A proline in a loop, touched by two heavy-chain loops at once, is the landmark of this site on the target, the bacterial HicB-like antitoxin of toxin-antitoxin system domain-containing protein. The binder is an antibody Fv.

Target sequence: MKQKVLNYTAVFQKEPDGGYTVFVPMLPGCVSYGEDLEEAKKMINEAIELYIESLSEHKEEIPTEENIFYSQININPSKLNTSYA

Starting design: VH: EVQLLESGGGLVQPGGSLRLSCAASGFTLSSYDMSWVRQAPGKGLEWVSSIYVLGNSTYYADSVKGRFTISRDNSKNTLYLQMNSLRAEDTAVYYCARNPNNNNWDYYDSAVWGQGTTVTVSS VL: QAVLTQPASLSASPGASASLTCTLRSGIIVGHHYIYWYQQKPGSPPQYLLRYLHDKLKQQGSGVPSRFSGSKDASANAGILLISGLQSEDEADYYCMILHGNRDVFGGGTKLTVL

Modelled complex:
């Protein structure tokens, strides 16, 4: 018996001309836009719900992030080989 | 520069099998979500199957589920569609396509389609 | 009910504009999708034209003339492909597509005739 709550990572991008684009890496094509973070978060929540409903309608396996990890990797640029070659 | 080239189509009897290949050049196939899309004579575009990078998952249209298998061979930079238990309604031109990424980080994200390979299922 | 509905045909004169619609069924909201547009001429594979999420988030395909543009009509739950300054070579089939539920969902296509 798996947990009933599904969790997905959403990636928010601040746009140069204002607002935020948001997408869900585990759900291809699941995107939204909002004028601020609160709106973008609300919009992507709706998009995810509709996305999952479509998967269920087609009796597809619903993807999970169970074995996926996100982390930042620090790179020191001064240690890179940046020759003009 | 970026190209997709399908092969493996032909004439086959109902119940038979075919394996379609899609050779990619100009990009690393395993870094992109990929699809097979078919078009029956005189008809519109019909999605068949997709393979996704993240989660390494595959999905199929209901009409082919259980009969077709999408896969890829990274060492050959090639996408495959194994088609079993073929039926007359599978007759179509089969295209492989590189799907656009759903993120905004890929500035070169444009859909690329192959030229297609024809599958005819007939007695 | 089809997920994406396109009119089967549309005619317009050279130099005029054509507005091609792609209507999403109830339960799918156009604001949550890039609408992808493809052009297909007889005997050829489809060619990517553009995608449109929002005025601030759109992409023109490589080499696609600026007279092709995308938009949306939220009240009609529809994506729109606008072709201005119609030329004879614009005569083709046009497909819309969305990525939804891990599927490439295509519309039925519109045959554009330039008379």
């Amino acid at each position: 018996m798996k947990q009933k709550v599904l969790n997905y990572t959403a990636v928010f991008q601040k746009e140069p001309d204002g607002g935020y684009t948001v997408f869900v890496p585990m759900l291809p094509g699941c995107v939204s836009y909002g004028e601020d973070l609160e709106e973008a978060k609300k919009m992507i929540n709706e998009a995810i719900e509709l996305y999952i409903e479509s998967l269920s309608e087609h009796k597809e396996e619903i993807p999970t992030e169970e074995n996926i990890f996100y982390s930042q990797i620090n790179i020191n640029p001064s240690k890179l080989n940046t020759s003009y070659a | 520069e970026v190209q997709l080239l399908e092969s493996g189509g032909g004439l086959v009897q109902p119940g038979g099998s075919l394996r379609l290949s899609c050779a990619a050049s100009g990009f690393t196939l395993s870094s992109y979500d990929m699809s097979w899309v078919r078009q029956a004579p005189g008809k519109g575009l019909e999605w068949v199957s997709s393979i996704y990078v993240l989660g390494n998952s595959t999905y199929y249209a209901d009409s082919v589920k259980g009969r077709f298998t999408i896969s890829r061979d990274n060492s050959k930079n090639t996408l495959y569609l194994q088609m079993n238990s073929l039926r007359a309604e599978d007759t179509a031109v089969y295209y492989c396509a590189r799907n656009p990424n759903n993120n905004n980080w890929d500035y070169y994200d444009s859909a690329v389609w192959g030229q297609g390979t024809t599958v005819t299922v007939s007695s | 009910q089809a997920v994406l509905t396109q009119p089967a045909s549309l005619s317009a004169s050279p130099g005029a504009s054509a507005s091609l619609t792609c209507t999403l069924r109830s339960g799918i909201i156009v604001g949550h999708h890039y609408i992808y547009w493809y052009q297909q001429k007889p005997g050829s594979p489809p060619q990517y034209l553009l995608r449109y999420l929002h005025d601030k988030l759109k992409q023109q395909g490589s080499g696609v003339p600026s007279r092709f543009s995308g938009s949306k009509d939220a009240s009609a739950n529809a994506g729109i492909l606008l072709i201005s300054g119609l030329q004879s070579e614009d005569e083709a089939d046009y497909y819309c597509m969305i990525l939804h539920g891990n599927r490439d969902v295509f519309g039925g296509g519109t045959k554009l005739t330039v008379l």

All structures and binding outcomes here are computed, with no experiment behind them. Numbering runs sequentially along each chain rather than by an antibody scheme. Binder residues are marked heavy or light, and all others are the target's.

At the start, heavy Tyr52 and heavy Asn102 rest on that proline, Pro28. The light chain covers the strand from Val31 to Tyr33 and the helix from Met43 to His58, and both chains reach Glu60.

## Round 1

Mutant heavy N103L with light H100P; predicted target binding is greatly diminished. In the parent, heavy Asn103 lies against Phe23, and light His100 against Tyr51 and Ser54. The variant cannot be placed reliably. Proline may distort CDR-L3, but neither replacement is tested alone.

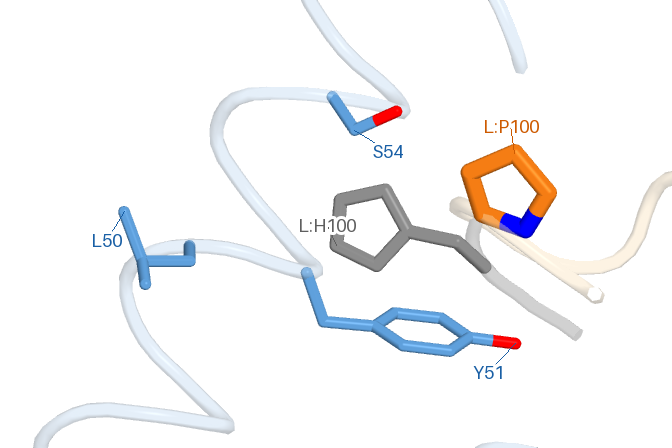
Light H100P, with the old side chain gray, the new one orange, and target Leu50, Tyr51 and Ser54 blue. These views use one predicted model apiece and draw its polar contacts as dashes; only those that persist from model to model count as bonds in the text.

## Round 2

With heavy Y59H, heavy N104Q and light H100T, the modelled grip is far looser than before. Heavy 104 loses its hydrogen bond to Thr21, heavy 59 now only grazes Glu60, and light 100 scarcely reaches Tyr51 and Ser54. Thinning all these contacts probably outweighs new packing by CDR-L2.

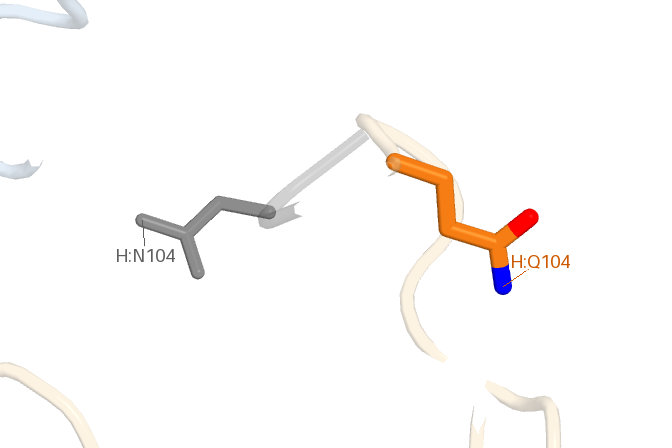
Heavy N104Q, with the old binder laid onto the new pose.

## Round 3

For heavy Y59E with light R103Y, predicted binding is much weaker than the parent's. Both original residues meet Glu60, the tyrosine by packing and the arginine through a salt bridge. No dependable pose emerges, though adding an acid and removing a positive charge beside Glu60 plausibly causes repulsion.

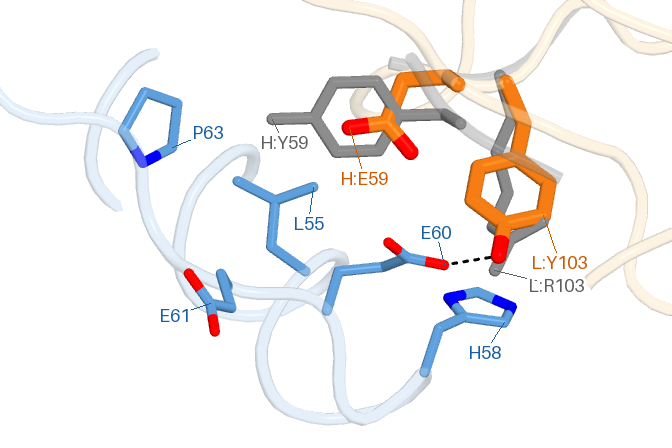
Light R103Y and heavy Y59E near target His58, Glu60 and Glu61.

## Round 4

Computed binding under heavy D33E, heavy Y59R and light L99E is severely impaired. In the parent, heavy Asp33 has no lasting contact, heavy Tyr59 meets Glu60, and light Leu99 covers Gly29. Burying a charge against that glycine could be costly, but the new pose is too uncertain to tell.

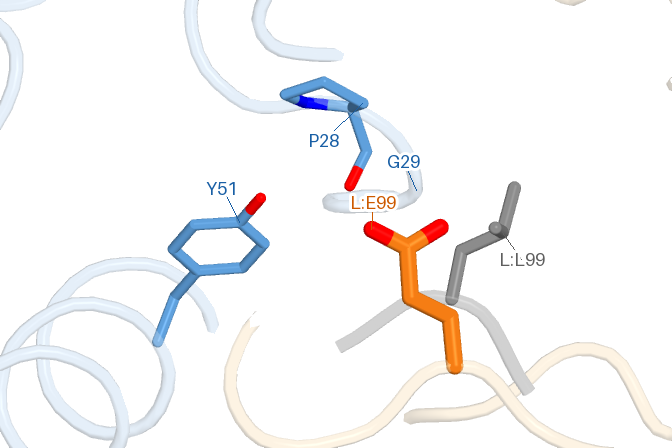
Light L99E near target Pro28, Gly29 and Tyr51.

## Round 5

Mutant heavy D33E with heavy N104D; predicted binding is diminished. Heavy Glu33 just brushes Pro28, while heavy Asp104 touches Thr21 without the former hydrogen bond. Aspartate lacks asparagine's donor group, which may matter, although light-chain contacts also shift.

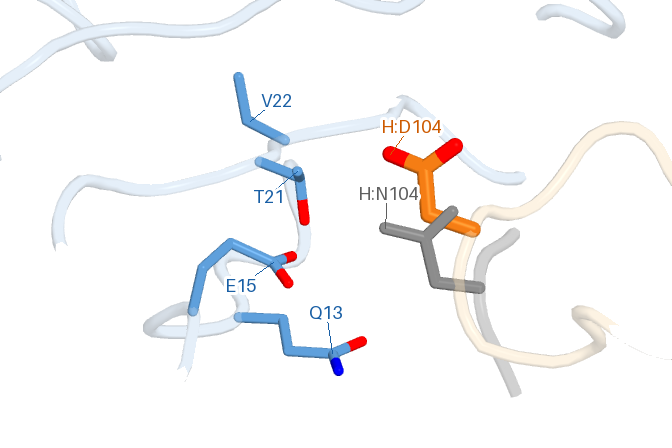
Heavy N104D near target Gln13, Glu15 and Thr21.

## Round 6

With heavy N102V and light H32D, the expected grip is much looser. The parent's heavy Asn102 bonds to the Leu27 backbone, while light His32 bonds to Ser32 and Glu46 and rests against Met43 and Ala47. The variant has no trustworthy pose, possibly because both sets of polar contacts are disturbed.

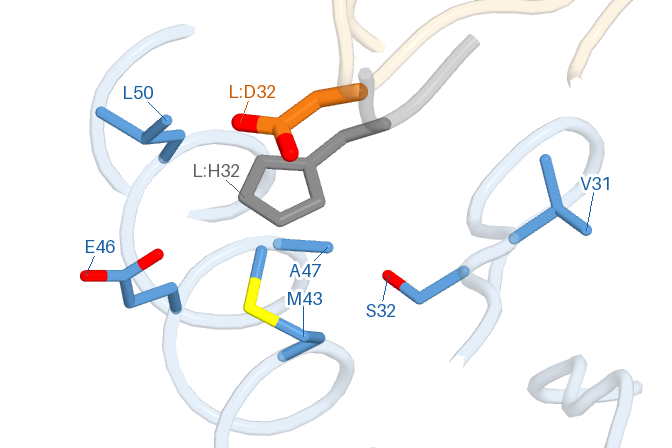
Light H32D near target Ser32, Met43, Glu46 and Ala47.

## Round 7

Pairing heavy N102P with light H32D gives predicted binding far weaker than the parent's. Heavy Pro102 loses the Leu27 bond. Light Asp32 keeps the Ser32 bond but leaves Met43 and puts its negative charge near Glu46. That repulsion could contribute to both this result and the previous one.

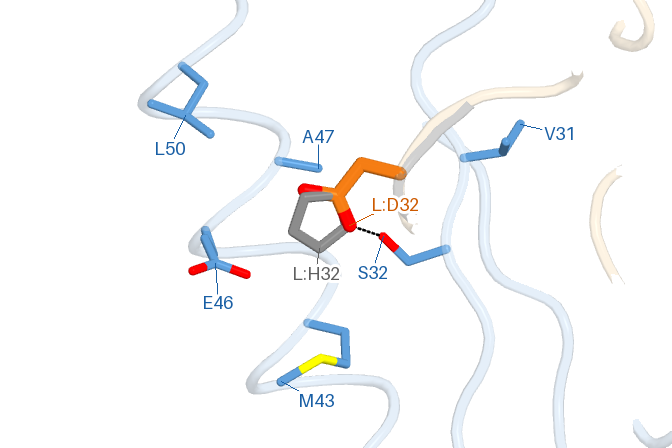
Light H32D beside target Val31, Ser32 and Glu46.

## Round 8

Modelled binding under heavy N104S and light R103Y is strongly impaired. The shorter heavy Ser104 no longer reaches Thr21. Light Tyr103 still touches His58 and hydrogen-bonds to Glu60, but cannot form a salt bridge. Light His32 also loses its Glu46 bond, so several causes are possible.

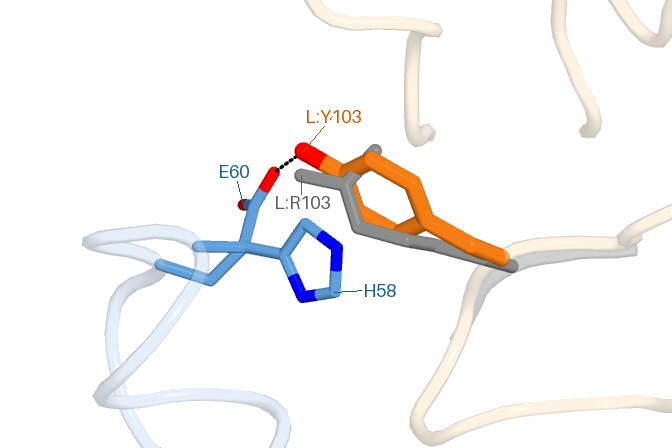
Light R103Y with target His58 and Glu60.

## Round 9

Mutant light Y34M; predicted binding is diminished. Both side chains contact Val31, but nearby light His32 gives up Ser32 and Met43 and picks up Leu50. A rigid ring at light 34 may position this neighbour better than flexible methionine does.

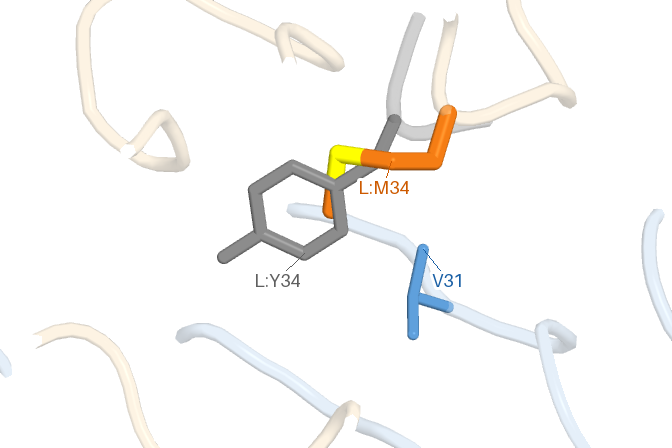
Light Y34M against target Val31.

## Round 10

With heavy D106T, light N102G and light R103H, the computed grip is tighter than before. Heavy 106 has no stable contact in either form. Light 102 sheds its Tyr51 bonds, and light 103 its His58 bond and Glu60 salt bridge.

Elsewhere, light Arg25 engages His58, light His32 gains a backbone bond with Val31, and heavy Asp62 no longer crowds the like-charged Glu60, though heavy Tyr59 and heavy Lys65 lose Glu60 too. This mixed exchange does not clearly explain the gain. All three replacements pass into the new parent.

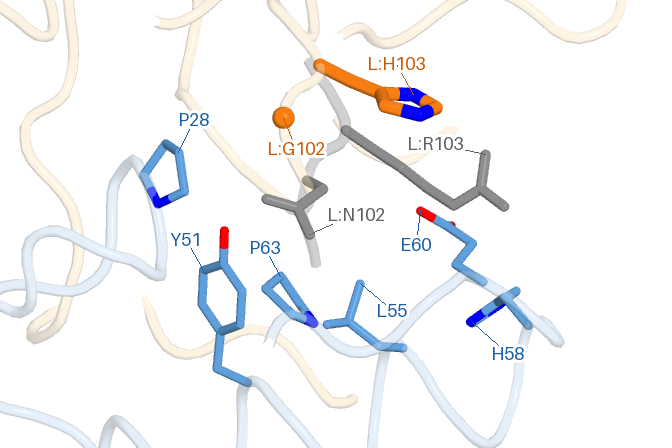
Light N102G and R103H near target Tyr51, His58 and Glu60.

## Round 11

The light L57N variant is predicted to bind more strongly than the parent. Leucine lies against Glu15, Thr21 and Tyr33, whereas asparagine hydrogen-bonds to Glu15 and Thr21. An amide seems to suit these polar strand residues, even though light Lys56 loses a salt bridge to Glu35. The replacement is carried forward.

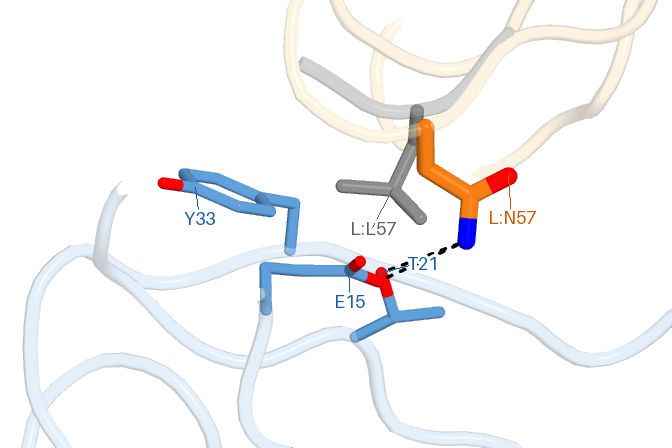
Light L57N with target Glu15, Thr21 and Tyr33.

## Round 12

Expected binding under light H54M is impaired. Methionine keeps histidine's contact with Tyr33, while light Lys56 leaves that ring and bonds to the Gly18 backbone. Histidine may support a better arrangement around Tyr33.

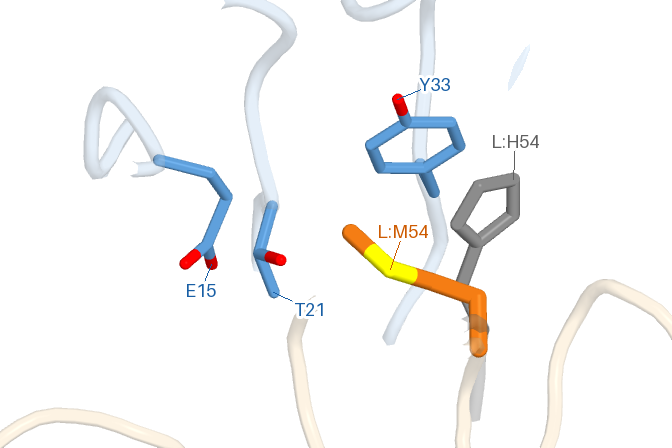
Light H54M near target Glu15, Thr21 and Tyr33.

## Round 13

Mutant heavy L54A with light L53M and light H54F; predicted binding is sharply diminished. Heavy Leu54 covers Pro25, Met26 and Ile68, whereas alanine merely skims Pro25. The light replacements retain Val31 and Tyr33 and add Ser32, but light Lys56 again leaves Tyr33. Uncovering the hydrophobic patch is a plausible cause, though it is not isolated.

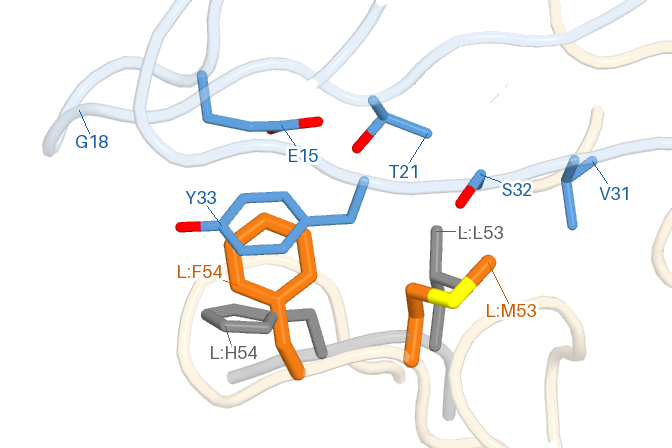
Light L53M and H54F near target Val31, Ser32 and Tyr33.

## Round 14

With heavy N101Y and light L53T, the modelled grip is about the same as before. Heavy 101 loses its Pro28 contact and Gly29 backbone bond, while light Thr53 still meets Val31. New packing of light Tyr34 against Gly29 may compensate. The parent stays unchanged.

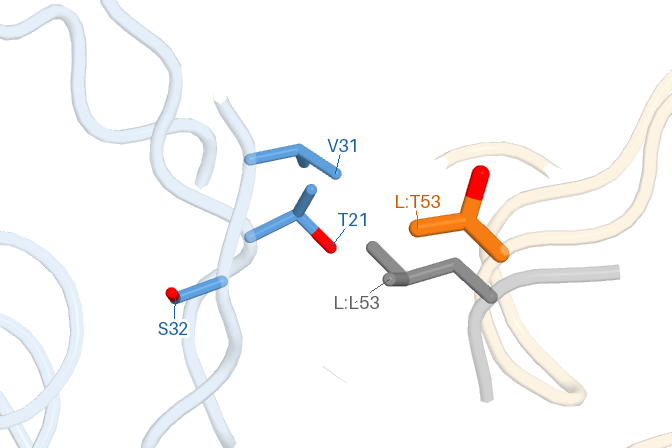
Light L53T near target Thr21, Val31 and Ser32.

## Round 15

For heavy S57L with light Y34F, predicted binding is stronger than the parent's. Heavy Ser57 has no persistent contact, but leucine reaches the nonpolar Met26, Pro28 and Pro63. Light Phe34 keeps a ring on Val31. Heavy Tyr59 also gains Leu55, and backbone bonds link heavy Tyr60 to Glu60 and light His100 to His58. Added hydrophobic burial is a likely explanation, though the replacements are only tested together. Both are kept.

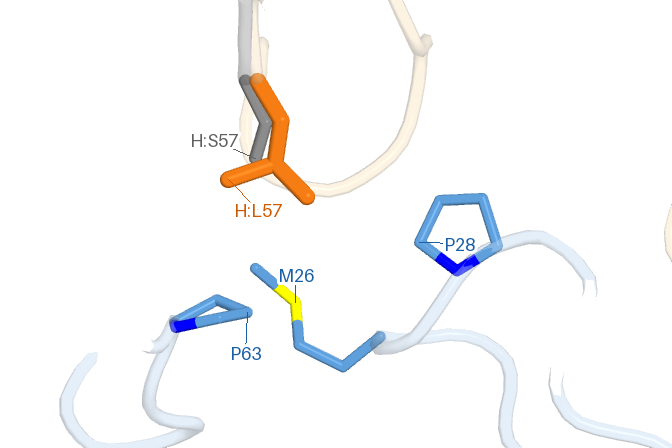
Heavy S57L with target Met26, Pro28 and Pro63.

## Round 16

Computed binding under light H32N is impaired. Asparagine preserves the bonds to Ser32 and Glu46 but loses packing against Met43 and Glu46, and heavy Asn101 loses its Gly29 bond. Histidine's ring appears to supply useful bulk as well as hydrogen bonds.

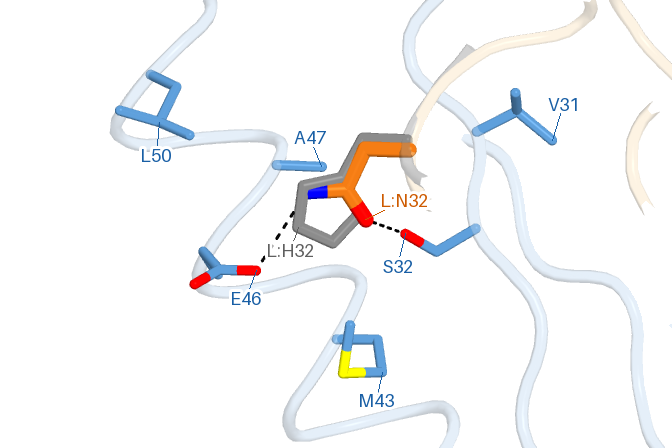
Light H32N near target Ser32, Met43, Glu46 and Ala47.

## The resulting design

The best design comes from round 15 and is predicted to bind far better than the start. It carries heavy S57L and D106T, with light Y34F, L57N, N102G and R103H.

Final sequence: VH: EVQLLESGGGLVQPGGSLRLSCAASGFTLSSYDMSWVRQAPGKGLEWVSSIYVLGNLTYYADSVKGRFTISRDNSKNTLYLQMNSLRAEDTAVYYCARNPNNNNWTYYDSAVWGQGTTVTVSS VL: QAVLTQPASLSASPGASASLTCTLRSGIIVGHHFIYWYQQKPGSPPQYLLRYLHDKNKQQGSGVPSRFSGSKDASANAGILLISGLQSEDEADYYCMILHGGHDVFGGGTKLTVL

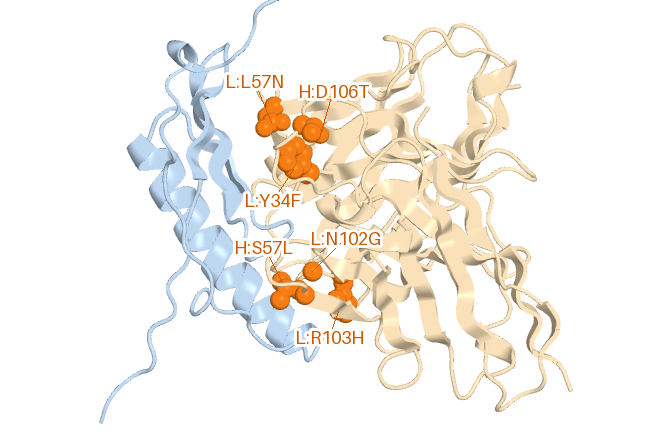
The final complex, with the target pale blue, the binder pale orange, and side chains that differ from the start as orange spheres.

The predictions favor hydrophobic cover around Met26 and Pro28, supplied by heavy Tyr52, heavy Leu54 and heavy Leu57. On the strands, they favor an aromatic ring at light 34 against Val31, histidine at light 54 against Tyr33, and asparagines at light 57 and heavy 104 for Gln13, Glu15 and Thr21. Along the helix, light His32 combines hydrogen bonding with packing, while CDR-L3 offers glycine backbones to Tyr51 and Ser54 and histidines to His58 and the adjoining Glu60.

Single replacements argue against methionine at light 34 or 54 and asparagine at light 32. Less directly, the combined ones argue against proline at light 100, shrinking heavy Leu54, and placing acids opposite Gly29, Glu46 or Glu60.